Q: The target is a DUF2190 domain-containing protein from Lentisphaeria, possibly just one domain: MQARYIQRGESIDFLPDRDIAAGEIVIRNGLIGVARIPVKKGTLGSLALSGVFDVTKPVRCAFSVGAAVYWDTVRQSAVTSGEVLLGLAAESSKLNDSHVRVILNSGGITINNNEATLNWQTIN

The starting antibody Fv has heavy (HC) and light (LC) chains, each numbered sequentially: VH: EVKLEESGGGLVQPGGSMKLSCVASGFTFSDYFINWVRQSPEKGLEWVAEILNKVNGYGTHYAESVKGRFTISRDDSKSSVYLQMNNLRPEDTGIYYCTREINGKFDYWGQGTLVTVSA VL: DIVLTQSPASLAVSLGQRATISCRASESVRLEKFLYLNWFQQKPGQPPKLLIYSAKILASGVPARFSGSGSGTDFSLNIHPMEEDDIAMYFCQQLLEYPLTFGGGTKLEIK

Predicted structure:
């Protein structure tokens, strides 16, 4: 048996090395999750790996439905391009909206072998 | 290496027309907003026009002083943006820069092209 | 229109000292947690160069002696220590609402 079902994978346990705020996006070795409640350093918490979330964005960033949504770790916001893919926009957003609705961990594939990135918009 | 290069400036009489071009290289042009910003000693830096990227439907915006007279357009297959300027006035005199914008960062500017509107 | 007023118009600072340039907005350029203010450096015969975006974040390749501060309507660009390479014009820009606007500029010189 090459694989055995364990769970749906909608959330995972994690043991943070710092305090984590509610709603915080946590990146762990390529996994991207949201802490839905606060988690104290050194205590067992849960990261959501799926779901639809309203993610903060600055003005002058807009998304069509289905557009790739990235996370800017410096500004702590959704952005139109970057290294960290959050998922796809569940609804369109306008330049002046304060949030974009994201289907977490949906959409494109990034193959990080030092040379290649593959995503749905560039396969032709 | 990211490059933006403006061209098409020169001397023109009031009421005349001129078309500026900006050719870009070294980045995925279709992902970026492009802005035209002009500079004169009298007014300093003045935003002129903007064209949004492909996913935003190439929407355009203009400063009130140029609305109805200037038209911004782009051709992503040529990595180029254009500014058609009609009914030029002496107040339109200045150095015209094209600059790329992503996520609120105007991080690269061309060297500029001089437009002089003089009788 | 959001008017950006820079002060002073001209500033002379001794090498090694602190230069402080102010930018005041006629309306807040803050929306939620984001500050929609950029700073540019422009040397003679060159286009503007982005120094700081989002009021406080250094652009790539900008030395740490540059810093930005402020919230809402009052913003500052600080240069410490002042170096000869910093002789230039400095401009602030708001991008919260149309029309996008720039400050009138501040000329920075060595005292």
């Amino acid at each position: 048996m090459q694989a055995r079902y364990i769970q749906r994978g909608e959330s995972i346990d994690f043991l943070p090395d710092r305090d984590i705020a509610a709603g915080e996006i946590v990146i762990r070795n390529g996994l991207i999750g949201v802490a839905r409640i606060p988690v104290k350093k050194g205590t067992l918490g849960s990261l959501a790996l799926s779901g639809v979330f309203d993610v903060t964005k600055p003005v002058r960033c807009a998304f069509s439905v289905g557009a790739a949504v990235y996370w800017d770790t410096v500004r702590q916001s959704a952005v139109t391009s970057g290294e960290v893919l959050l998922g796809l926009a569940a609804e369109s957003s306008k330049l002046n909206d304060s949030h974009v609705r994201v289907i977490l961990n949906s959409g494109g594939i990034t193959i990080n072998n030092n040379e290649a990135t593959l995503n749905w918009q560039t396969i032709n | 290496e990211v490059k933006l290069e403006e061209s098409g400036g020169g001397l023109v009489q009031p009421g005349g027309s001129m078309k500026l071009s900006c050719v870009a290289s070294g980045f995925t042009f279709s992902d970026y907003f492009i802005n035209w910003v002009r500079q004169s000693p009298e007014k300093g830096l003045e935003w002129v026009a903007e064209i949004l990227n492909k996913v935003n439907g190439y929407g355009t915006h203009y400063a009130e002083s140029v609305k109805g007279r200037f038209t911004i357009s782009r051709d992503d297959s040529k990595s180029s943006v254009y500014l058609q300027m009609n009914n030029l006035r002496p107040e339109d005199t200045g150095i015209y820069y094209c600059t790329r914008e992503i996520n609120g960062k105007f991080d690269y500017w061309g060297q500029g092209t001089l437009v002089t509107v003089s009788a | 229109d959001i008017v950006l007023t820079q002060s002073p118009a001209s500033l002379a600072v001794s090498l090694g000292q602190r230069a402080t340039i102010s930018c005041r907005a006629s309306e807040s350029v803050r929306l939620e947690k984001f500050l929609y203010l950029n700073w540019f450096q422009q040397k003679p015969g060159q286009p503007p160069k982005l120094l700081i975006y989002s009021a406080k974040i250094l652009a790539s390749g900008v030395p740490a002696r540059f810093s930005g501060s402020g919230s809402g309507t009052d913003f500052s660009l600080n240069i410490h220590p002042m170096e000869e390479d910093d002789i230039a014009m400095y401009f602030c820009q708001q991008l919260l609402e149309y029309p996008l606007t720039f400050g009138g500029g501040t000329k920075l010189e060595i005292k």

How does it sit?

A: The structures and every effect on binding are computed, not measured. HC E50 and E101 form salt bridges with target R60, LC F34 and Y36 cover the target's 57–59 stretch, and HC N103 lies by target R75 and T80. Each round is compared with the reference, the best design so far.

Q: LC F34, in CDR-L1, rests against target K57, P58 and S77. What does F34→V do to the complex?

A: It is predicted to weaken it, so the reference stands. No reliable binding arrangement emerges. Valine is probably too short to replace the ring's broad contact.

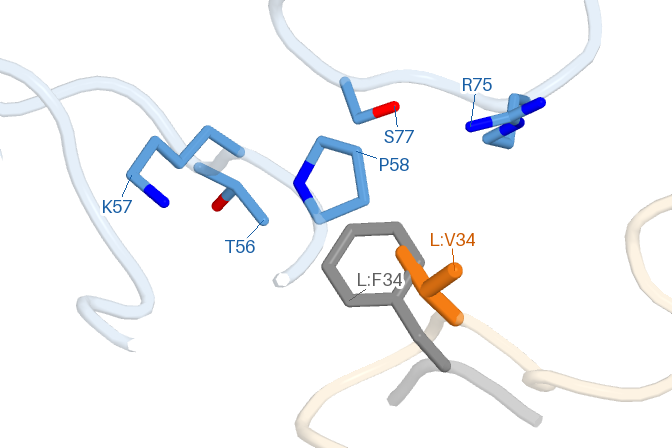
LC F34→V near target K57, P58 and S77, with the old side chain gray, the new orange and target residues blue. The close-ups each come from a single predicted structure, whose polar contacts are dashed; a bond that most other predictions lack is treated as absent in the text.

Q: HC N103, in CDR-H3, touches target C61 and V79 and hydrogen-bonds with R75 and T80. What happens with N103→D?

A: Predicted binding increases, making this the reference. Aspartate keeps those contacts and fits more closely against T80. Its similar shape and negative charge may suit this arginine-bearing surface, though no new salt bridge appears.

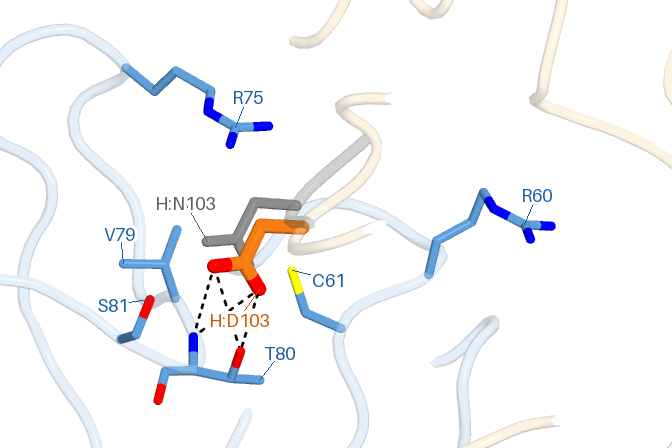
HC N103→D with target C61, R75, V79 and T80.

Q: HC N35, in CDR-H1, grazes target R60. Does N35→D damage the interface?

A: No, predicted binding holds, and the reference stays. Aspartate makes no lasting contact, so its charge apparently goes unused.

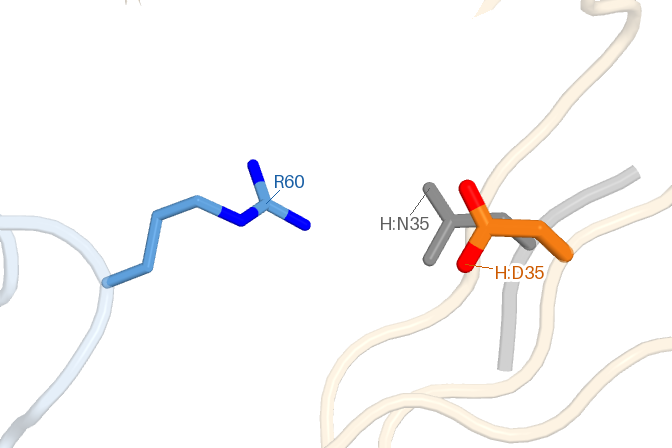
HC N35→D with target R60.

Q: LC L96, in CDR-L3, now only brushes target V59. Should I prioritize L96→D?

A: No, predicted binding falls, so it is dropped. Aspartate still brushes V59. LC S54 gains a hydrogen bond to target R75, while LC K33 loses one to the target Q76 backbone. A charge may be unwelcome beside nonpolar valine.

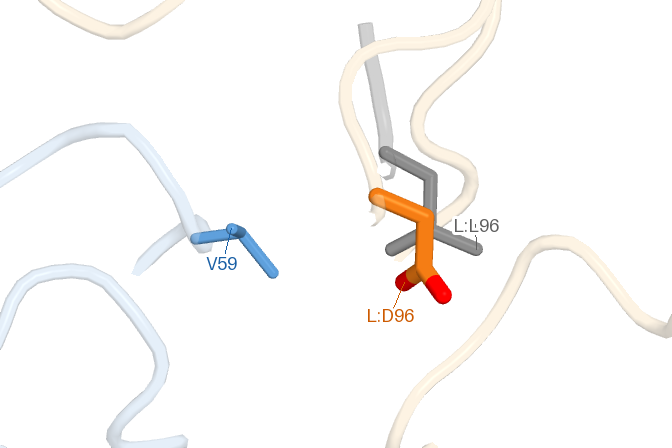
LC L96→D with target V59.

Q: LC K56, in CDR-L2, has no persistent target contact. What does K56→S do?

A: Nothing notable in the prediction, and lysine stays. Serine makes no lasting contact either.

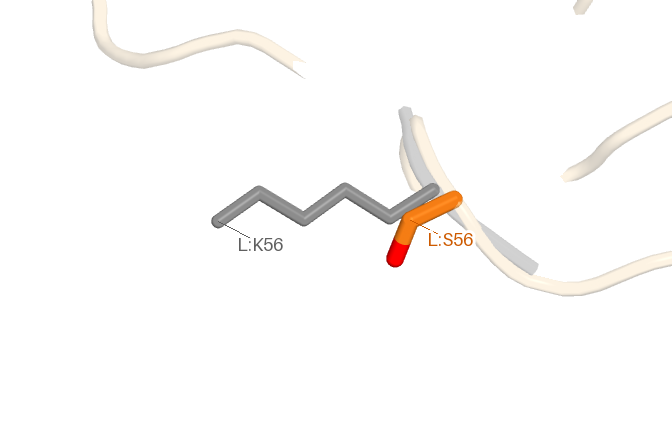
LC K56→S, with no target residue close enough to draw.

Q: HC G104, in CDR-H3, also lacks a stable contact. What happens with G104→N?

A: Computed binding increases, giving a new reference. Asparagine hydrogen-bonds to the target V59 backbone and to R75, which it also lies against. Around R75, LC S54 gains a hydrogen bond, LC Y53 loses contact, and HC K105's like charge is no longer close. A modest polar side chain seems to fill unused space.

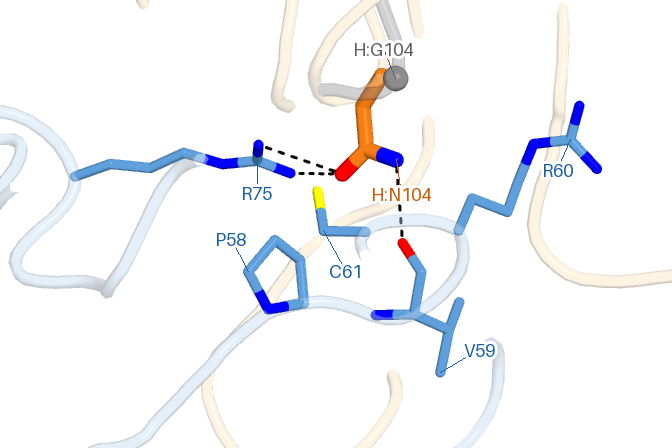
HC G104→N with target V59, R60 and R75.

Q: Does HC N104→R, replacing that link to target V59 and R75, damage the interface?

A: Yes, predicted binding suffers badly, so asparagine stays. The complex has no dependable modelled arrangement. Arginine is probably too long here, and would bring positive charge near target R60 and R75.

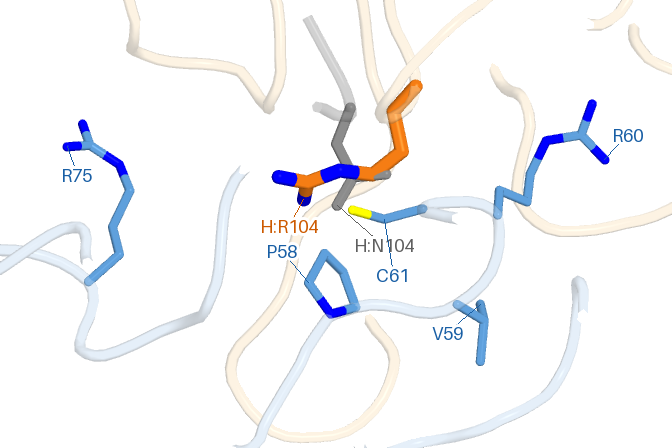
HC N104→R with target V59, R60 and R75.

Q: LC K56 remains without a firm contact in this reference. Should I prioritize K56→S here?

A: There is no particular reason to: predicted binding is essentially unchanged, and the reference stays. Serine again finds no partner, suggesting this position lies outside the interface.

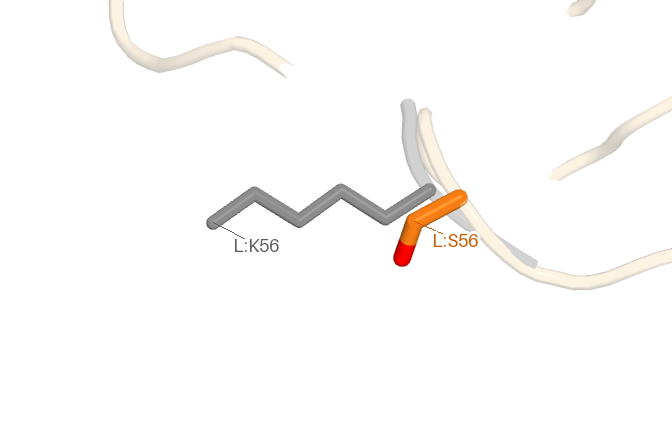
LC K56→S, with no target residue within drawing range.

Q: HC K105, in CDR-H3, holds no regular contact. What does K105→L do?

A: It strengthens the modelled complex and becomes the reference. Leucine grazes target R75, and LC Y53 settles back against that arginine, while HC N104 and LC S54 lose their hydrogen bonds to it. Removing a positive charge near R75 may matter more than those bonds.

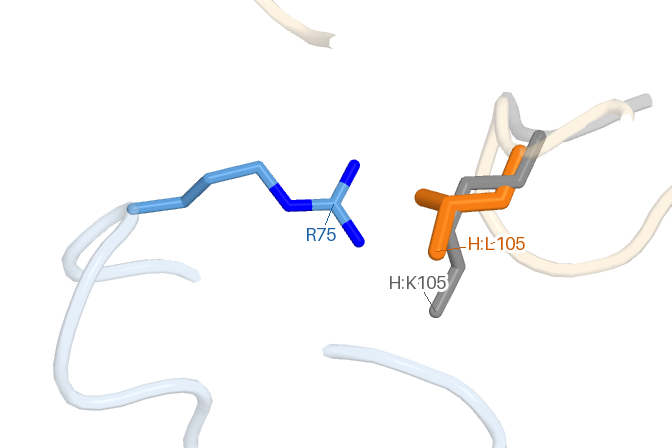
HC K105→L with target R75.

Q: LC Y98, in CDR-L3, hydrogen-bonds to target R60. What happens with Y98→E?

A: Predicted binding stays put, and tyrosine is kept. Glutamate forms a salt bridge with R60, but that arginine already has two acidic partners, so a third may add little.

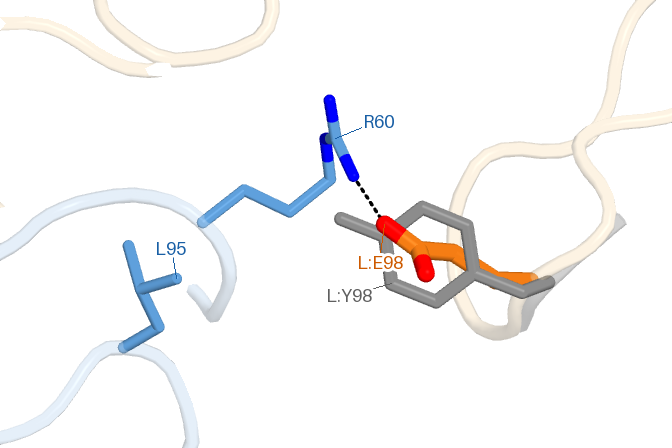
LC Y98→E with target R60 and L95.

Q: LC F34 still covers target K57, P58 and S77. Does F34→N damage the interface?

A: Yes, binding is expected to suffer, so phenylalanine stays. Asparagine only skims target T56, K57 and P58. LC K33 and HC D103 lose hydrogen bonds to the target backbone, although others form to target R75 and S98. As with valine, a smaller side chain seems unable to replace the ring.

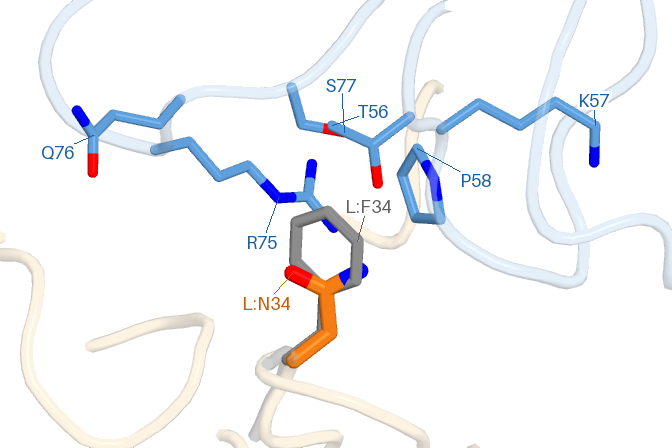
LC F34→N with target T56, K57, P58 and S77.

Q: LC E32, in CDR-L1, has no consistent contact in this reference. Should I prioritize E32→D?

A: Not especially: computed binding is about the same, and the reference stands. Aspartate keeps the charge and only brushes target S98.

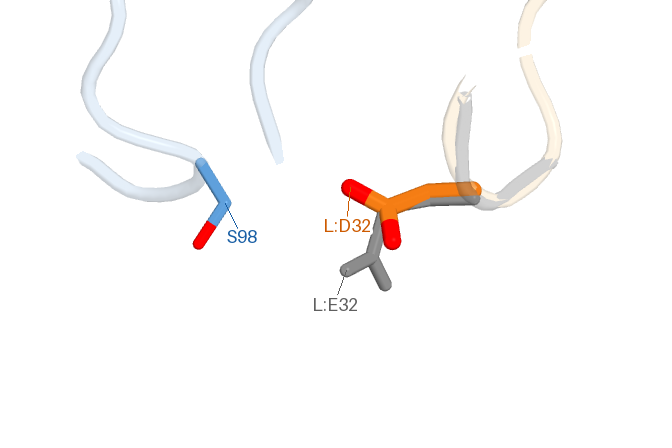
LC E32→D with target S98.

Q: HC D31, in CDR-H1, makes no sustained contact. What does D31→K do?

A: Nothing notable is predicted, so aspartate stays. Lysine just reaches target T80, and this position is probably too peripheral for the charge reversal to matter.

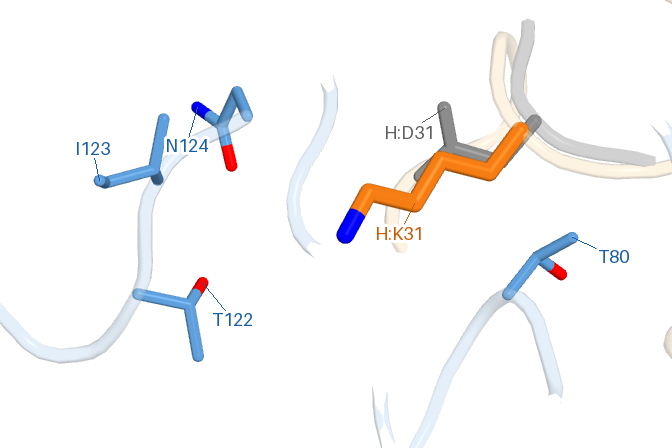
HC D31→K with target T80, T122, I123 and N124.

Q: HC D103 touches target C61, V79 and T80 and hydrogen-bonds with R75, T80 and the S81 backbone. What happens with D103→H?

A: Predicted binding decreases, so aspartate remains. Histidine keeps the R75 and T80 bonds and leans on V79, T80 and S81, but loses the C61 contact and S81 bond. LC Y53 leaves target R75, while HC N104 engages it and LC E32 bonds to target S98. The bulkier, largely neutral ring probably fits less well.

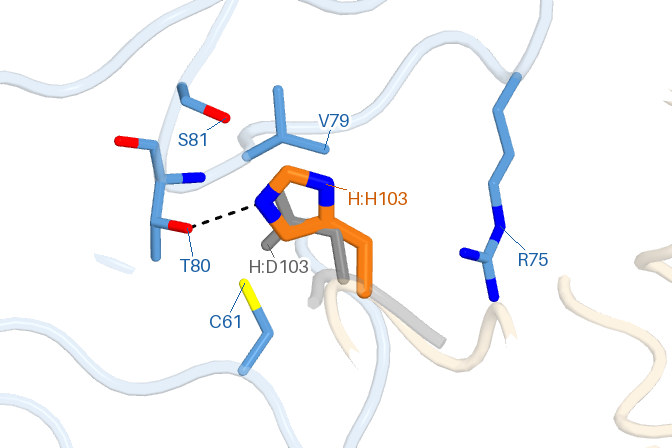
HC D103→H with target C61, R75, V79, T80 and S81.

Q: Which design is best overall?

A: The one carrying HC N103→D, G104→N and K105→L, whose predicted interface is confident and far better than the start: VH: EVKLEESGGGLVQPGGSMKLSCVASGFTFSDYFINWVRQSPEKGLEWVAEILNKVNGYGTHYAESVKGRFTISRDDSKSSVYLQMNNLRPEDTGIYYCTREIDNLFDYWGQGTLVTVSA VL: DIVLTQSPASLAVSLGQRATISCRASESVRLEKFLYLNWFQQKPGQPPKLLIYSAKILASGVPARFSGSGSGTDFSLNIHPMEEDDIAMYFCQQLLEYPLTFGGGTKLEIK

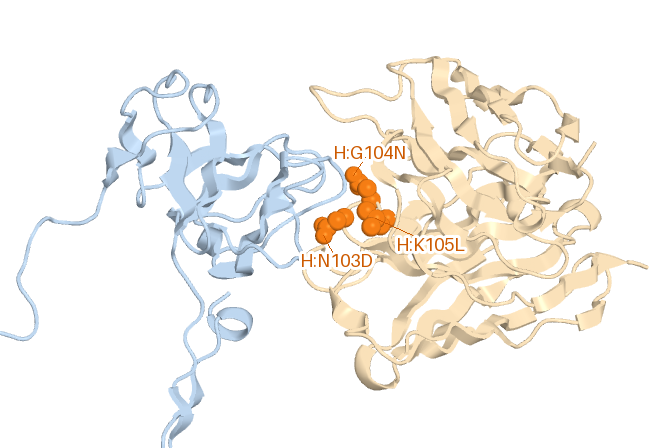
The final complex, with the target pale blue, the binder pale orange and changed side chains as orange spheres.

Q: What does this target want from a binder?

A: The predictions favor a CDR-H3 suited to the surface around target R75: a compact acid at HC 103 reaching T80 and S81, a modest polar residue at HC 104 bonding to the V59 backbone, and uncharged leucine at HC 105. They also favor the aromatic ring at LC 34, over target K57, P58 and S77.

HC E50 and E101 pair with target R60, LC Y36 holds target P58 and V59, and LC Y53 and I57 flank target R75, though no round tests these positions. Extra acids near R60 and substitutions at the periphery bring no predicted gain. The predictions argue against positive charge at HC 104 or 105, histidine at HC 103, aspartate at LC 96 and smaller side chains at LC 34.